# Side-chain swaps in an antibody against a Caenorhabditis nuclear receptor domain-containing protein

Target sequence: MSPAFEICTVCEVRANVELRYGAVCCNACRIFFYRNFRSLDFPSECQTPGQCHDNWKWCEYCHFKKCVSAGMRPPLKYFLER

Starting antibody Fv: VH: QVQLKESGPGLVAPSQSLSITCTVSGFSLIYPDDHWVRQPPGKGLEWLGVITFINIKTYNSALMSRVSISKDNSKSQVFLKMKSLQTDDTAMYYCARLYIFTDEDGLYYIYWGQGTSVTVSS VL: QAVVTQESALTTSPGETVTLTCRSSTGAVTTGDRANWVQEKPDHLFTGLIGGTSNRNPGVPARFSGSLIGDKAALTITGAQTEDEAIYFCALYSGLVWVFGGGTKLTVL

A model of the two together, with the target as the first chain:
Amino acid sequence: MSPAFEICTVCEVRANVELRYGAVCCNACRIFFYRNFRSLDFPSECQTPGQCHDNWKWCEYCHFKKCVSAGMRPPLKYFLER
Amino acid sequence: QVQLKESGPGLVAPSQSLSITCTVSGFSLIYPDDHWVRQPPGKGLEWLGVITFINIKTYNSALMSRVSISKDNSKSQVFLKMKSLQTDDTAMYYCARLYIFTDEDGLYYIYWGQGTSVTVSS
Amino acid sequence: QAVVTQESALTTSPGETVTLTCRSSTGAVTTGDRANWVQEKPDHLFTGLIGGTSNRNPGVPARFSGSLIGDKAALTITGAQTEDEAIYFCALYSGLVWVFGGGTKLTVL
């Protein structure tokens, strides 16, 4: 899909977006998801439950949760290692 | 091969709670989403909810006050709890595991459990 | 919430090609809906066939293929066999919600 200037389905900011990892997302959310799904130490919980409404982008768990909720998933090829 | 096996009580009295355990064995990828689905006698499939690989839980909106899903990755187990059962909750209950990947070809694997019968009767 | 609609029943014969369809009440089915197909055989045996519109599960025979045709998702069985007599459920998966159609009873005579 070609880049377009629309709303990122993850962070809801109007930006240049493209379909990556299964969601229409901006470059910042794309890079964030990439960095986190490659980590063997996935975020497992929010450190401030119920308090991340305005600050969710700075919480790794809540940001990753929004990525997954928007439909993002890792490519299989990154896990087909012997 | 991925295998899922449900274990539940079989018979439950009305107004009581249901607990079903899904045990997953065989080959496993690291990003499963685990779902619960039921099928009442002679009817279609009803999705109950999901727990994702990062513990996001989403439930069927019609049932969300009564349904809870959890898991224990160390035991490869997924749990369904359902409260306030009535006779129309009689169904086959299934766990299903989805592996969702977004390679250029869009890989997507679905594995179903054997199902366990639950009858709600006095 | 989307309503997913399938043919209630279809009949085919061994060796024939049959196509089952899957429609959404919210509009055309797209790849983002992650259309998927599940087979139910007697004694409540469910098998995942197709995920992500067209991806066959490991071990699923090549005669089963998934696609988008017009506004619908489709499951095509090329060269149907008597053992393909079953109920086929289409489902859409979006926003962590899995929505099943009513199922198509396929009879192979």

The site on this Caenorhabditis protein combines helical residues, including Phe37, Phe64, Val68, Leu76 and Phe79, with loops carrying Tyr21, Ser44, Arg73 and Pro74. The antibody meets it mainly through its heavy-chain binding loops, CDR-H1, H2 and H3. Numbering runs sequentially along each chain. All structures and binding effects here are computed, not measured.

## Heavy-chain D33T

With D33T installed, the binder is predicted to be far inferior to the starting design. Asp33, in CDR-H1, forms a salt bridge with target Arg73. Threonine is neutral and cannot replace that pairing, which may explain why the complex can no longer be modelled reliably. Asp33 stays.

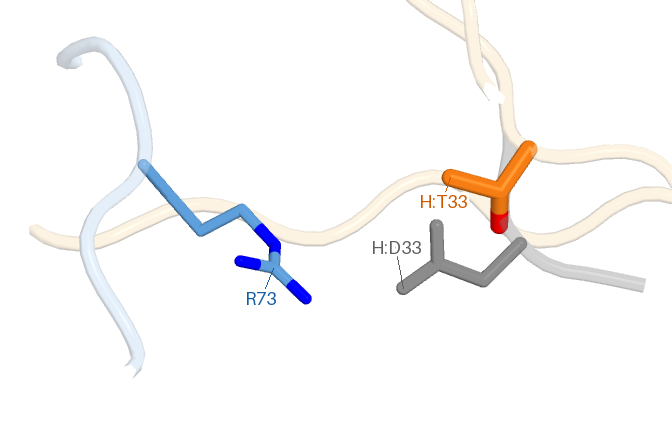
Heavy-chain D33T near target Arg73, with the old side chain gray, the new one orange and target residues blue. Dashes in these pictures mark polar contacts in a single prediction; some don't hold up in repeat predictions, and the text doesn't count them.

## Heavy-chain T102I and D103L

With T102I and D103L, the binder appears in the model to bind less tightly. In CDR-H3, Thr102 hydrogen-bonds to the target backbone at Arg73 and Pro74, and Asp103 does so at Leu76 and Lys77. Hydrocarbon side chains cannot hydrogen-bond, a plausible cost, but the candidate's placement is uncertain and neither swap can be singled out. Both are dropped.

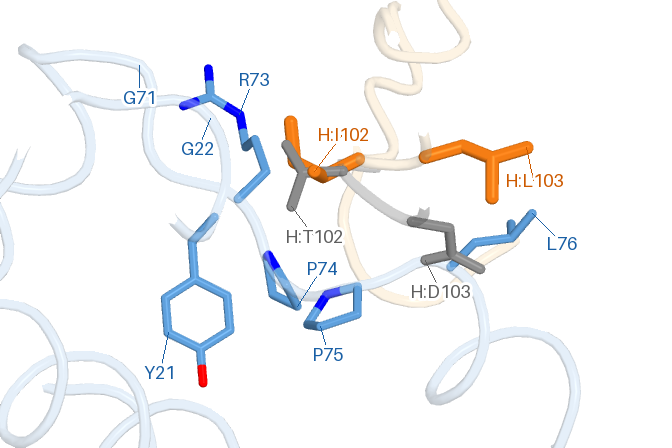
Heavy-chain T102I and D103L beside target Tyr21 and Arg73 through Leu76.

## Heavy-chain L29F and I30P

The computed outcome of L29F with I30P is positive for binding. In CDR-H1, Leu29 only grazes target Leu76, whereas the larger Phe29 rests against it. Pro30 keeps isoleucine's contact with target Phe79, though heavy-chain Tyr31 loses its own. Fuller hydrophobic packing or a proline-stiffened loop could explain the gain. Both swaps carry forward.

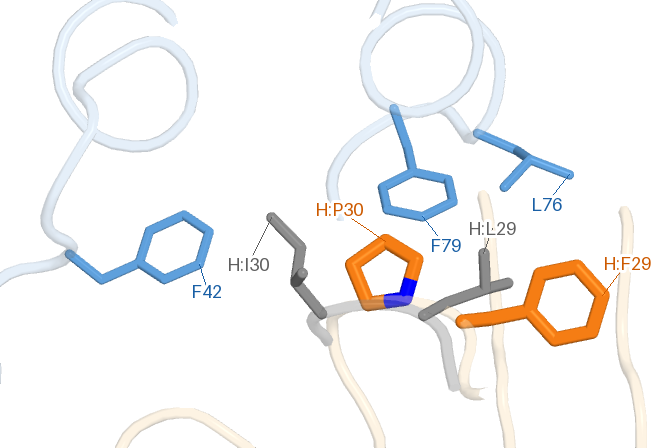
Heavy-chain L29F and I30P with target Phe42, Leu76 and Phe79.

## Light-chain G32R

Against the target, the G32R variant is predicted to perform on par with the best design so far. Neither glycine nor arginine makes lasting target contact from this CDR-L1 position, so the added charge seems to have no partner. Heavy-chain Thr102 picks up a backbone hydrogen bond with target Pro74, to no evident benefit. Gly32 stays.

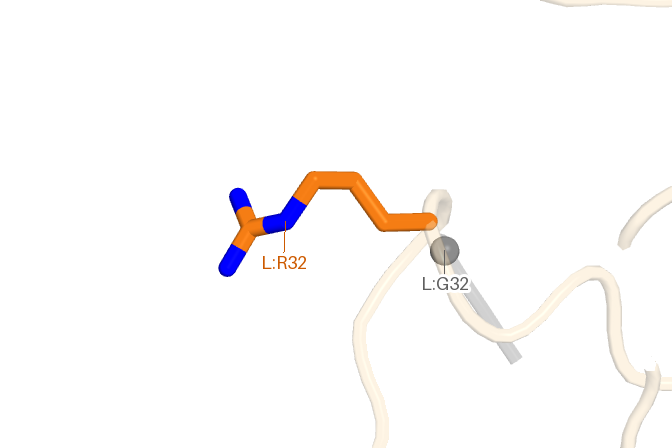
Light-chain G32R, with no target residue close enough to draw.

## Heavy-chain D103N

D103N likely disfavors complex formation, by prediction. Asn103 still touches target Leu76 but loses aspartate's contact with Pro75 and its hydrogen bonds to the Leu76 and Lys77 backbone. The amide may occupy much the same space without making the same bonds. The swap is discarded.

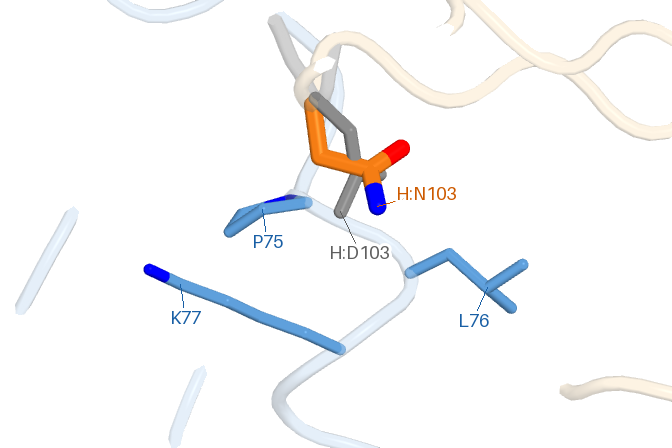
Heavy-chain D103N beside target Pro75, Leu76 and Lys77.

## Heavy-chain D33K

With D33K installed, the binder is expected to prove far inferior. Lysine puts a positive charge where aspartate pairs with target Arg73, and no dependable arrangement of the complex emerges. Losing the salt bridge is the probable cause, as with threonine, perhaps compounded by repulsion. Asp33 remains.

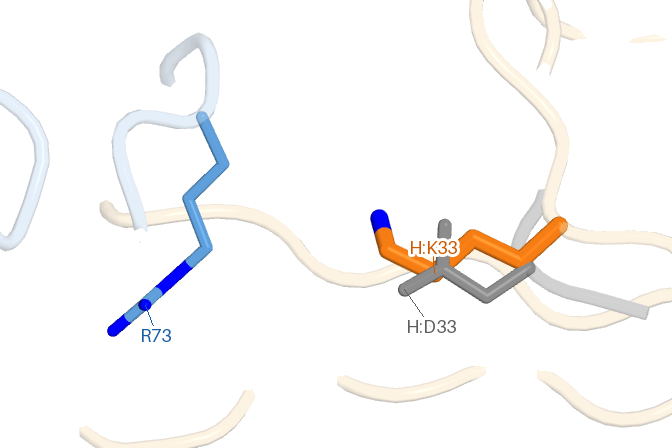
Heavy-chain D33K near target Arg73.

## Heavy-chain D33E and D103G

With D33E and D103G, the modelled binder appears to bind more tightly. Glu33 keeps the salt bridge to target Arg73 with a longer side chain, while Gly103 gives up aspartate's contacts, so those are dispensable in this setting. Heavy-chain Tyr31, Asn55 and Ile56 gain contacts with target Phe37, Ser44 and Phe64, respectively, as heavy-chain Phe53 and Ile54 leave target Val68.

Glutamate's reach or glycine's flexibility may let the loops settle differently, but the effects cannot be separated. Both swaps carry forward.

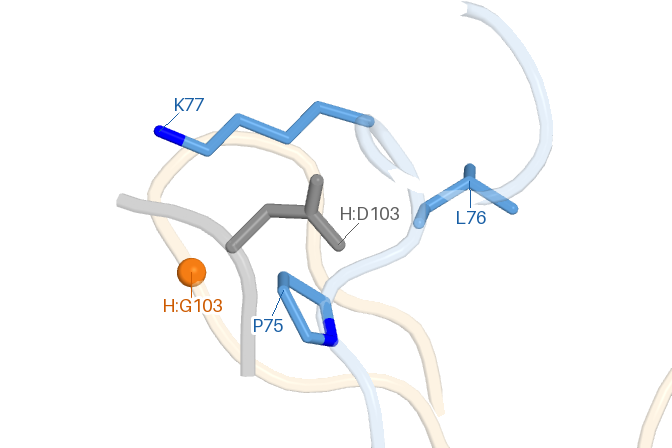
Heavy-chain D103G beside target Pro75, Leu76 and Lys77.

## Heavy-chain I54V

The computed outcome of I54V is flat for binding. Ile54, in CDR-H2, nestles among target Phe37, Phe42 and Phe64. Valine, one carbon smaller, loses Phe37 but keeps the others, apparently enough for this aromatic patch. Ile54 is retained.

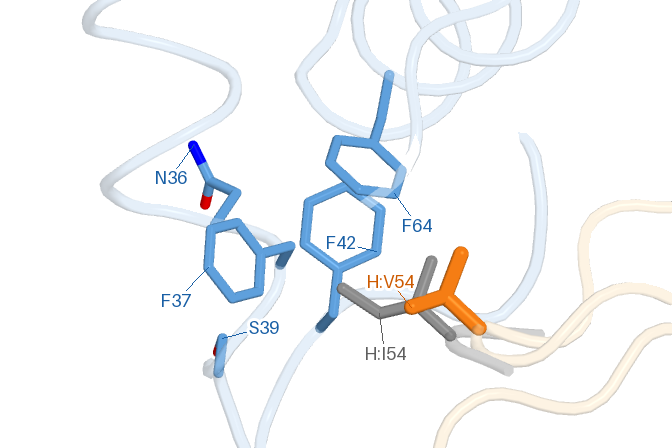
Heavy-chain I54V among target Phe37, Phe42 and Phe64.

## Heavy-chain F101Y and T102N

The variant with F101Y and T102N is predicted to match the best design so far. Phe101 lies along target Pro74, Pro75 and Leu76, while Tyr101 keeps only Leu76. Asn102 trades threonine's hydrogen bonds to the target backbone at Arg73 and Pro74 for bonds at Tyr21 and Gly71, preserving the backbone-to-backbone link with Pro74. Light-chain Arg34 also engages target Gly71. Gains and losses may cancel, and neither swap is kept.

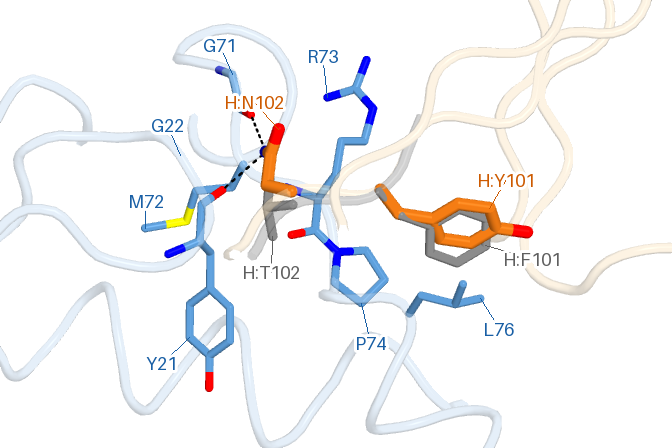
Heavy-chain F101Y and T102N with target Tyr21, Gly71, Arg73, Pro74 and Leu76.

## Heavy-chain N55R

N55R likely favors complex formation, according to the prediction. Asparagine and arginine both lean on target Ser44 from CDR-H2, and no new salt bridge or hydrogen bond appears. The contacts do not explain this gain. Arg55 joins the best design so far.

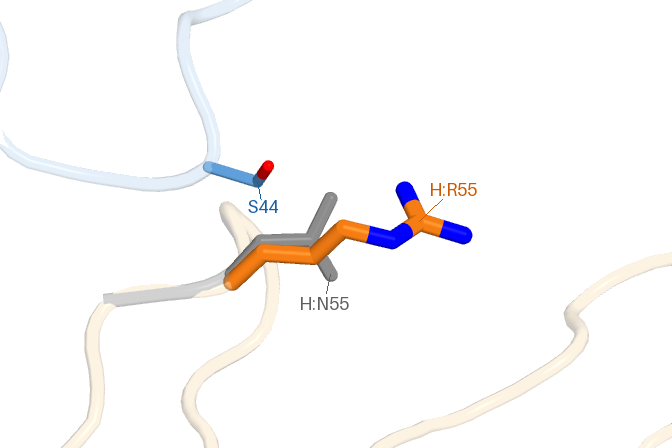
Heavy-chain N55R beside target Ser44.

## Heavy-chain Y31F and I56L

With Y31F and I56L installed, the binder is predicted to be inferior. Phe31, lacking tyrosine's hydroxyl, keeps target Phe37 but exchanges Pro74 for Phe79. Leu56 adds target Val68 to isoleucine's contacts with Tyr61, Phe64 and Lys65. Meanwhile, heavy-chain Phe53 and Ile54 lose target Phe37, and Phe53 also loses Pro74. This rearrangement may outweigh the new contacts. Both swaps are dropped.

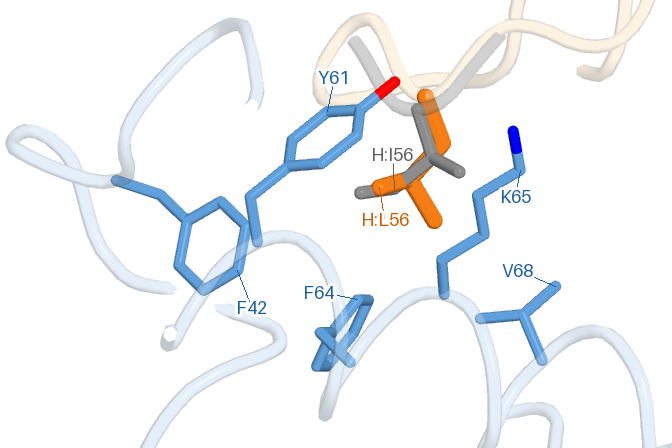
Heavy-chain I56L with target Tyr61, Phe64, Lys65 and Val68.

## Heavy-chain E33M and R55N

With E33M and R55N, the binder appears far weaker in the model. Uncharged Met33 merely brushes target Arg73, and light-chain Gly95 loses its backbone hydrogen bond with target Ser69. Asn55 still touches target Ser44 but reverses an earlier gain. Both swaps may contribute, though the large drop echoes the other losses of the salt bridge. Neither is kept.

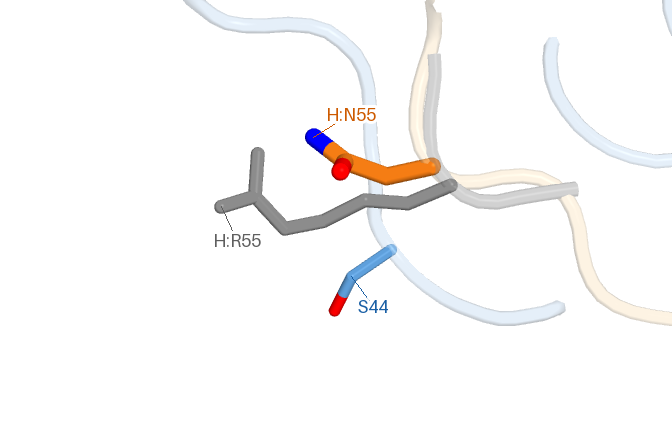
Heavy-chain R55N beside target Ser44.

## Heavy-chain Y31L and D105E

The computed outcome of Y31L with D105E is negative for binding. Leu31 keeps target Pro74 and reaches Phe79 but loses Phe37. In CDR-H3, Asp105 rests against target Leu76, which Glu105 only skims. Heavy-chain Phe53 and Ile54 also slip from target Pro74 and Phe37, respectively. Either swap could be loosening the fit, and both are discarded.

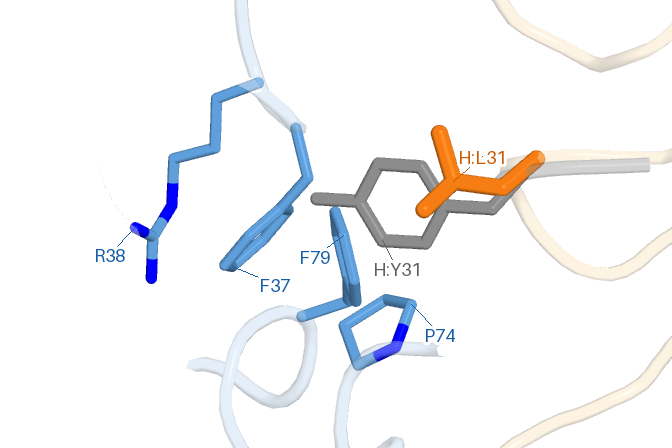
Heavy-chain Y31L with target Phe37, Pro74 and Phe79.

## Light-chain L96F

The L96F variant is predicted to perform far worse than the best design so far. In CDR-L3, Phe96 keeps leucine's contact with target Val68 and adds Ser69. However, heavy-chain Phe53 and Ile54 lose target Phe37, Phe53 loses Pro74, and heavy-chain Tyr31 and Phe101 pick up target Phe79. The bulkier ring may push the antibody into a poorer position. Leu96 stays.

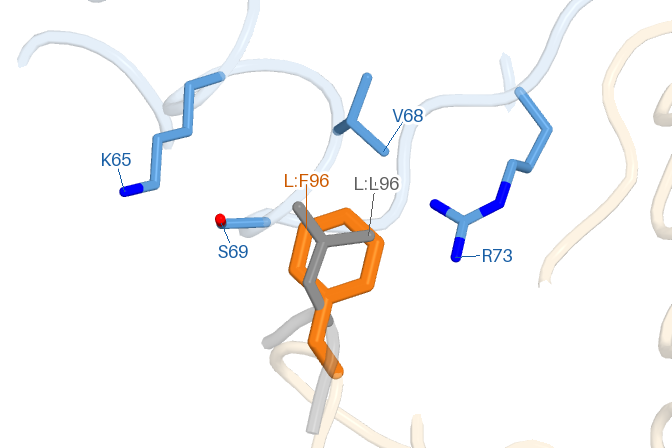
Light-chain L96F near target Lys65, Val68, Ser69 and Arg73.

## Heavy-chain I56V and L107A

In the model, I56V with L107A likely leaves complex formation unaffected. Val56 keeps target Tyr61 and Lys65 but loses Phe64, and Ala107, in CDR-H3, no longer reaches target Leu76. Other heavy-chain residues touch both Phe64 and Leu76, which may make the trimming tolerable. Neither swap carries forward.

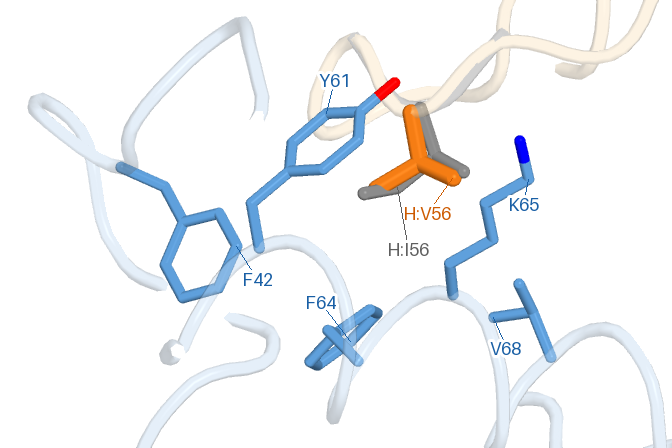
Heavy-chain I56V with target Tyr61, Phe64 and Lys65.

## Heavy-chain P30F and Y31V

With P30F and Y31V installed, the binder is expected to prove inferior. Phe30 touches target Phe79, as proline does. Val31 keeps target Pro74 but exchanges Phe37 for Phe79, and heavy-chain Phe53 again loses target Pro74. Tyr31 may help hold that packing together, although losing the proline could also matter. Both swaps are dropped.

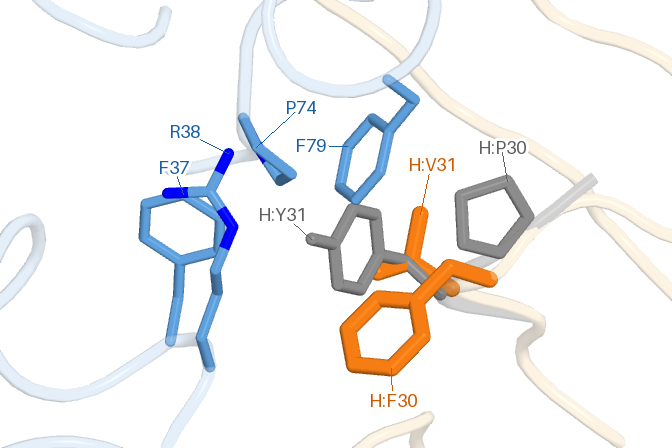
Heavy-chain P30F and Y31V with target Phe37, Pro74 and Phe79.

## Heavy-chain K57F

With K57F, the modelled binder appears to bind less tightly. Lys57, in CDR-H2, hydrogen-bonds to the backbone of target Ser44, while its own backbone bonds to target Tyr61 and Lys65. Phe57 keeps only the Lys65 bond, and heavy-chain Phe53 and Ile54 come away from target Phe37. Lysine's amine probably helps anchor the loop in a way a ring cannot. Lys57 stays.

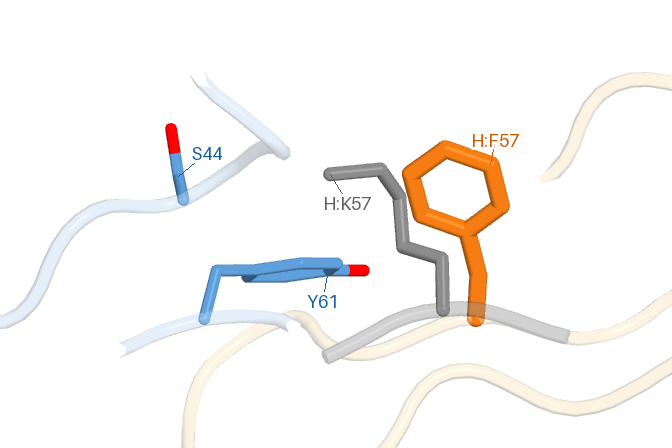
Heavy-chain K57F beside target Ser44 and Tyr61.

## The final design

The best design overall carries heavy-chain L29F, I30P, D33E, N55R and D103G. It is predicted to bind far better than the start, with a confidently modelled interface.

Final sequence: VH: QVQLKESGPGLVAPSQSLSITCTVSGFSFPYPEDHWVRQPPGKGLEWLGVITFIRIKTYNSALMSRVSISKDNSKSQVFLKMKSLQTDDTAMYYCARLYIFTGEDGLYYIYWGQGTSVTVSS VL: QAVVTQESALTTSPGETVTLTCRSSTGAVTTGDRANWVQEKPDHLFTGLIGGTSNRNPGVPARFSGSLIGDKAALTITGAQTEDEAIYFCALYSGLVWVFGGGTKLTVL

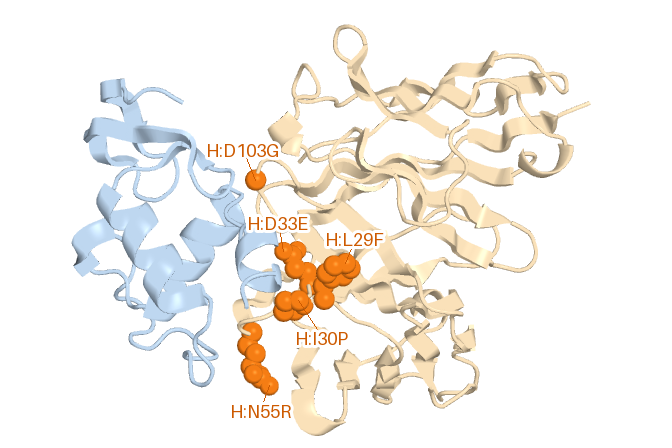
The final complex, with the target pale blue, the binder pale orange and side chains that differ from the start as orange spheres.

## What this target wants

The predictions most clearly favor an acidic residue at heavy-chain 33, paired with target Arg73. Every candidate with a neutral or positive residue there fares far worse.

They also favor hydrophobic coverage: heavy-chain Phe29 and Pro30 against target Phe79, Tyr31 and Phe53 against Phe37 and Pro74, Ile54 and Ile56 against Phe64, and Phe101 along Pro74 to Leu76. Every candidate replacing Tyr31 loses ground, though always alongside another swap. Smaller side chains seem tolerated at heavy-chain 54, 56 and 107.

Among polar positions, the predictions favor heavy-chain Arg55 and Lys57 near target Ser44, and a hydrogen-bonding side chain at 102. Glycine suits heavy-chain 103, at least alongside Glu33.

They argue against asparagine at heavy-chain 103, hydrocarbon side chains at 102 and 103 together, and phenylalanine at heavy-chain 57 or light-chain 96. An added contact deserves caution when it comes with CDR-H2 slipping away from target Phe37 and Pro74.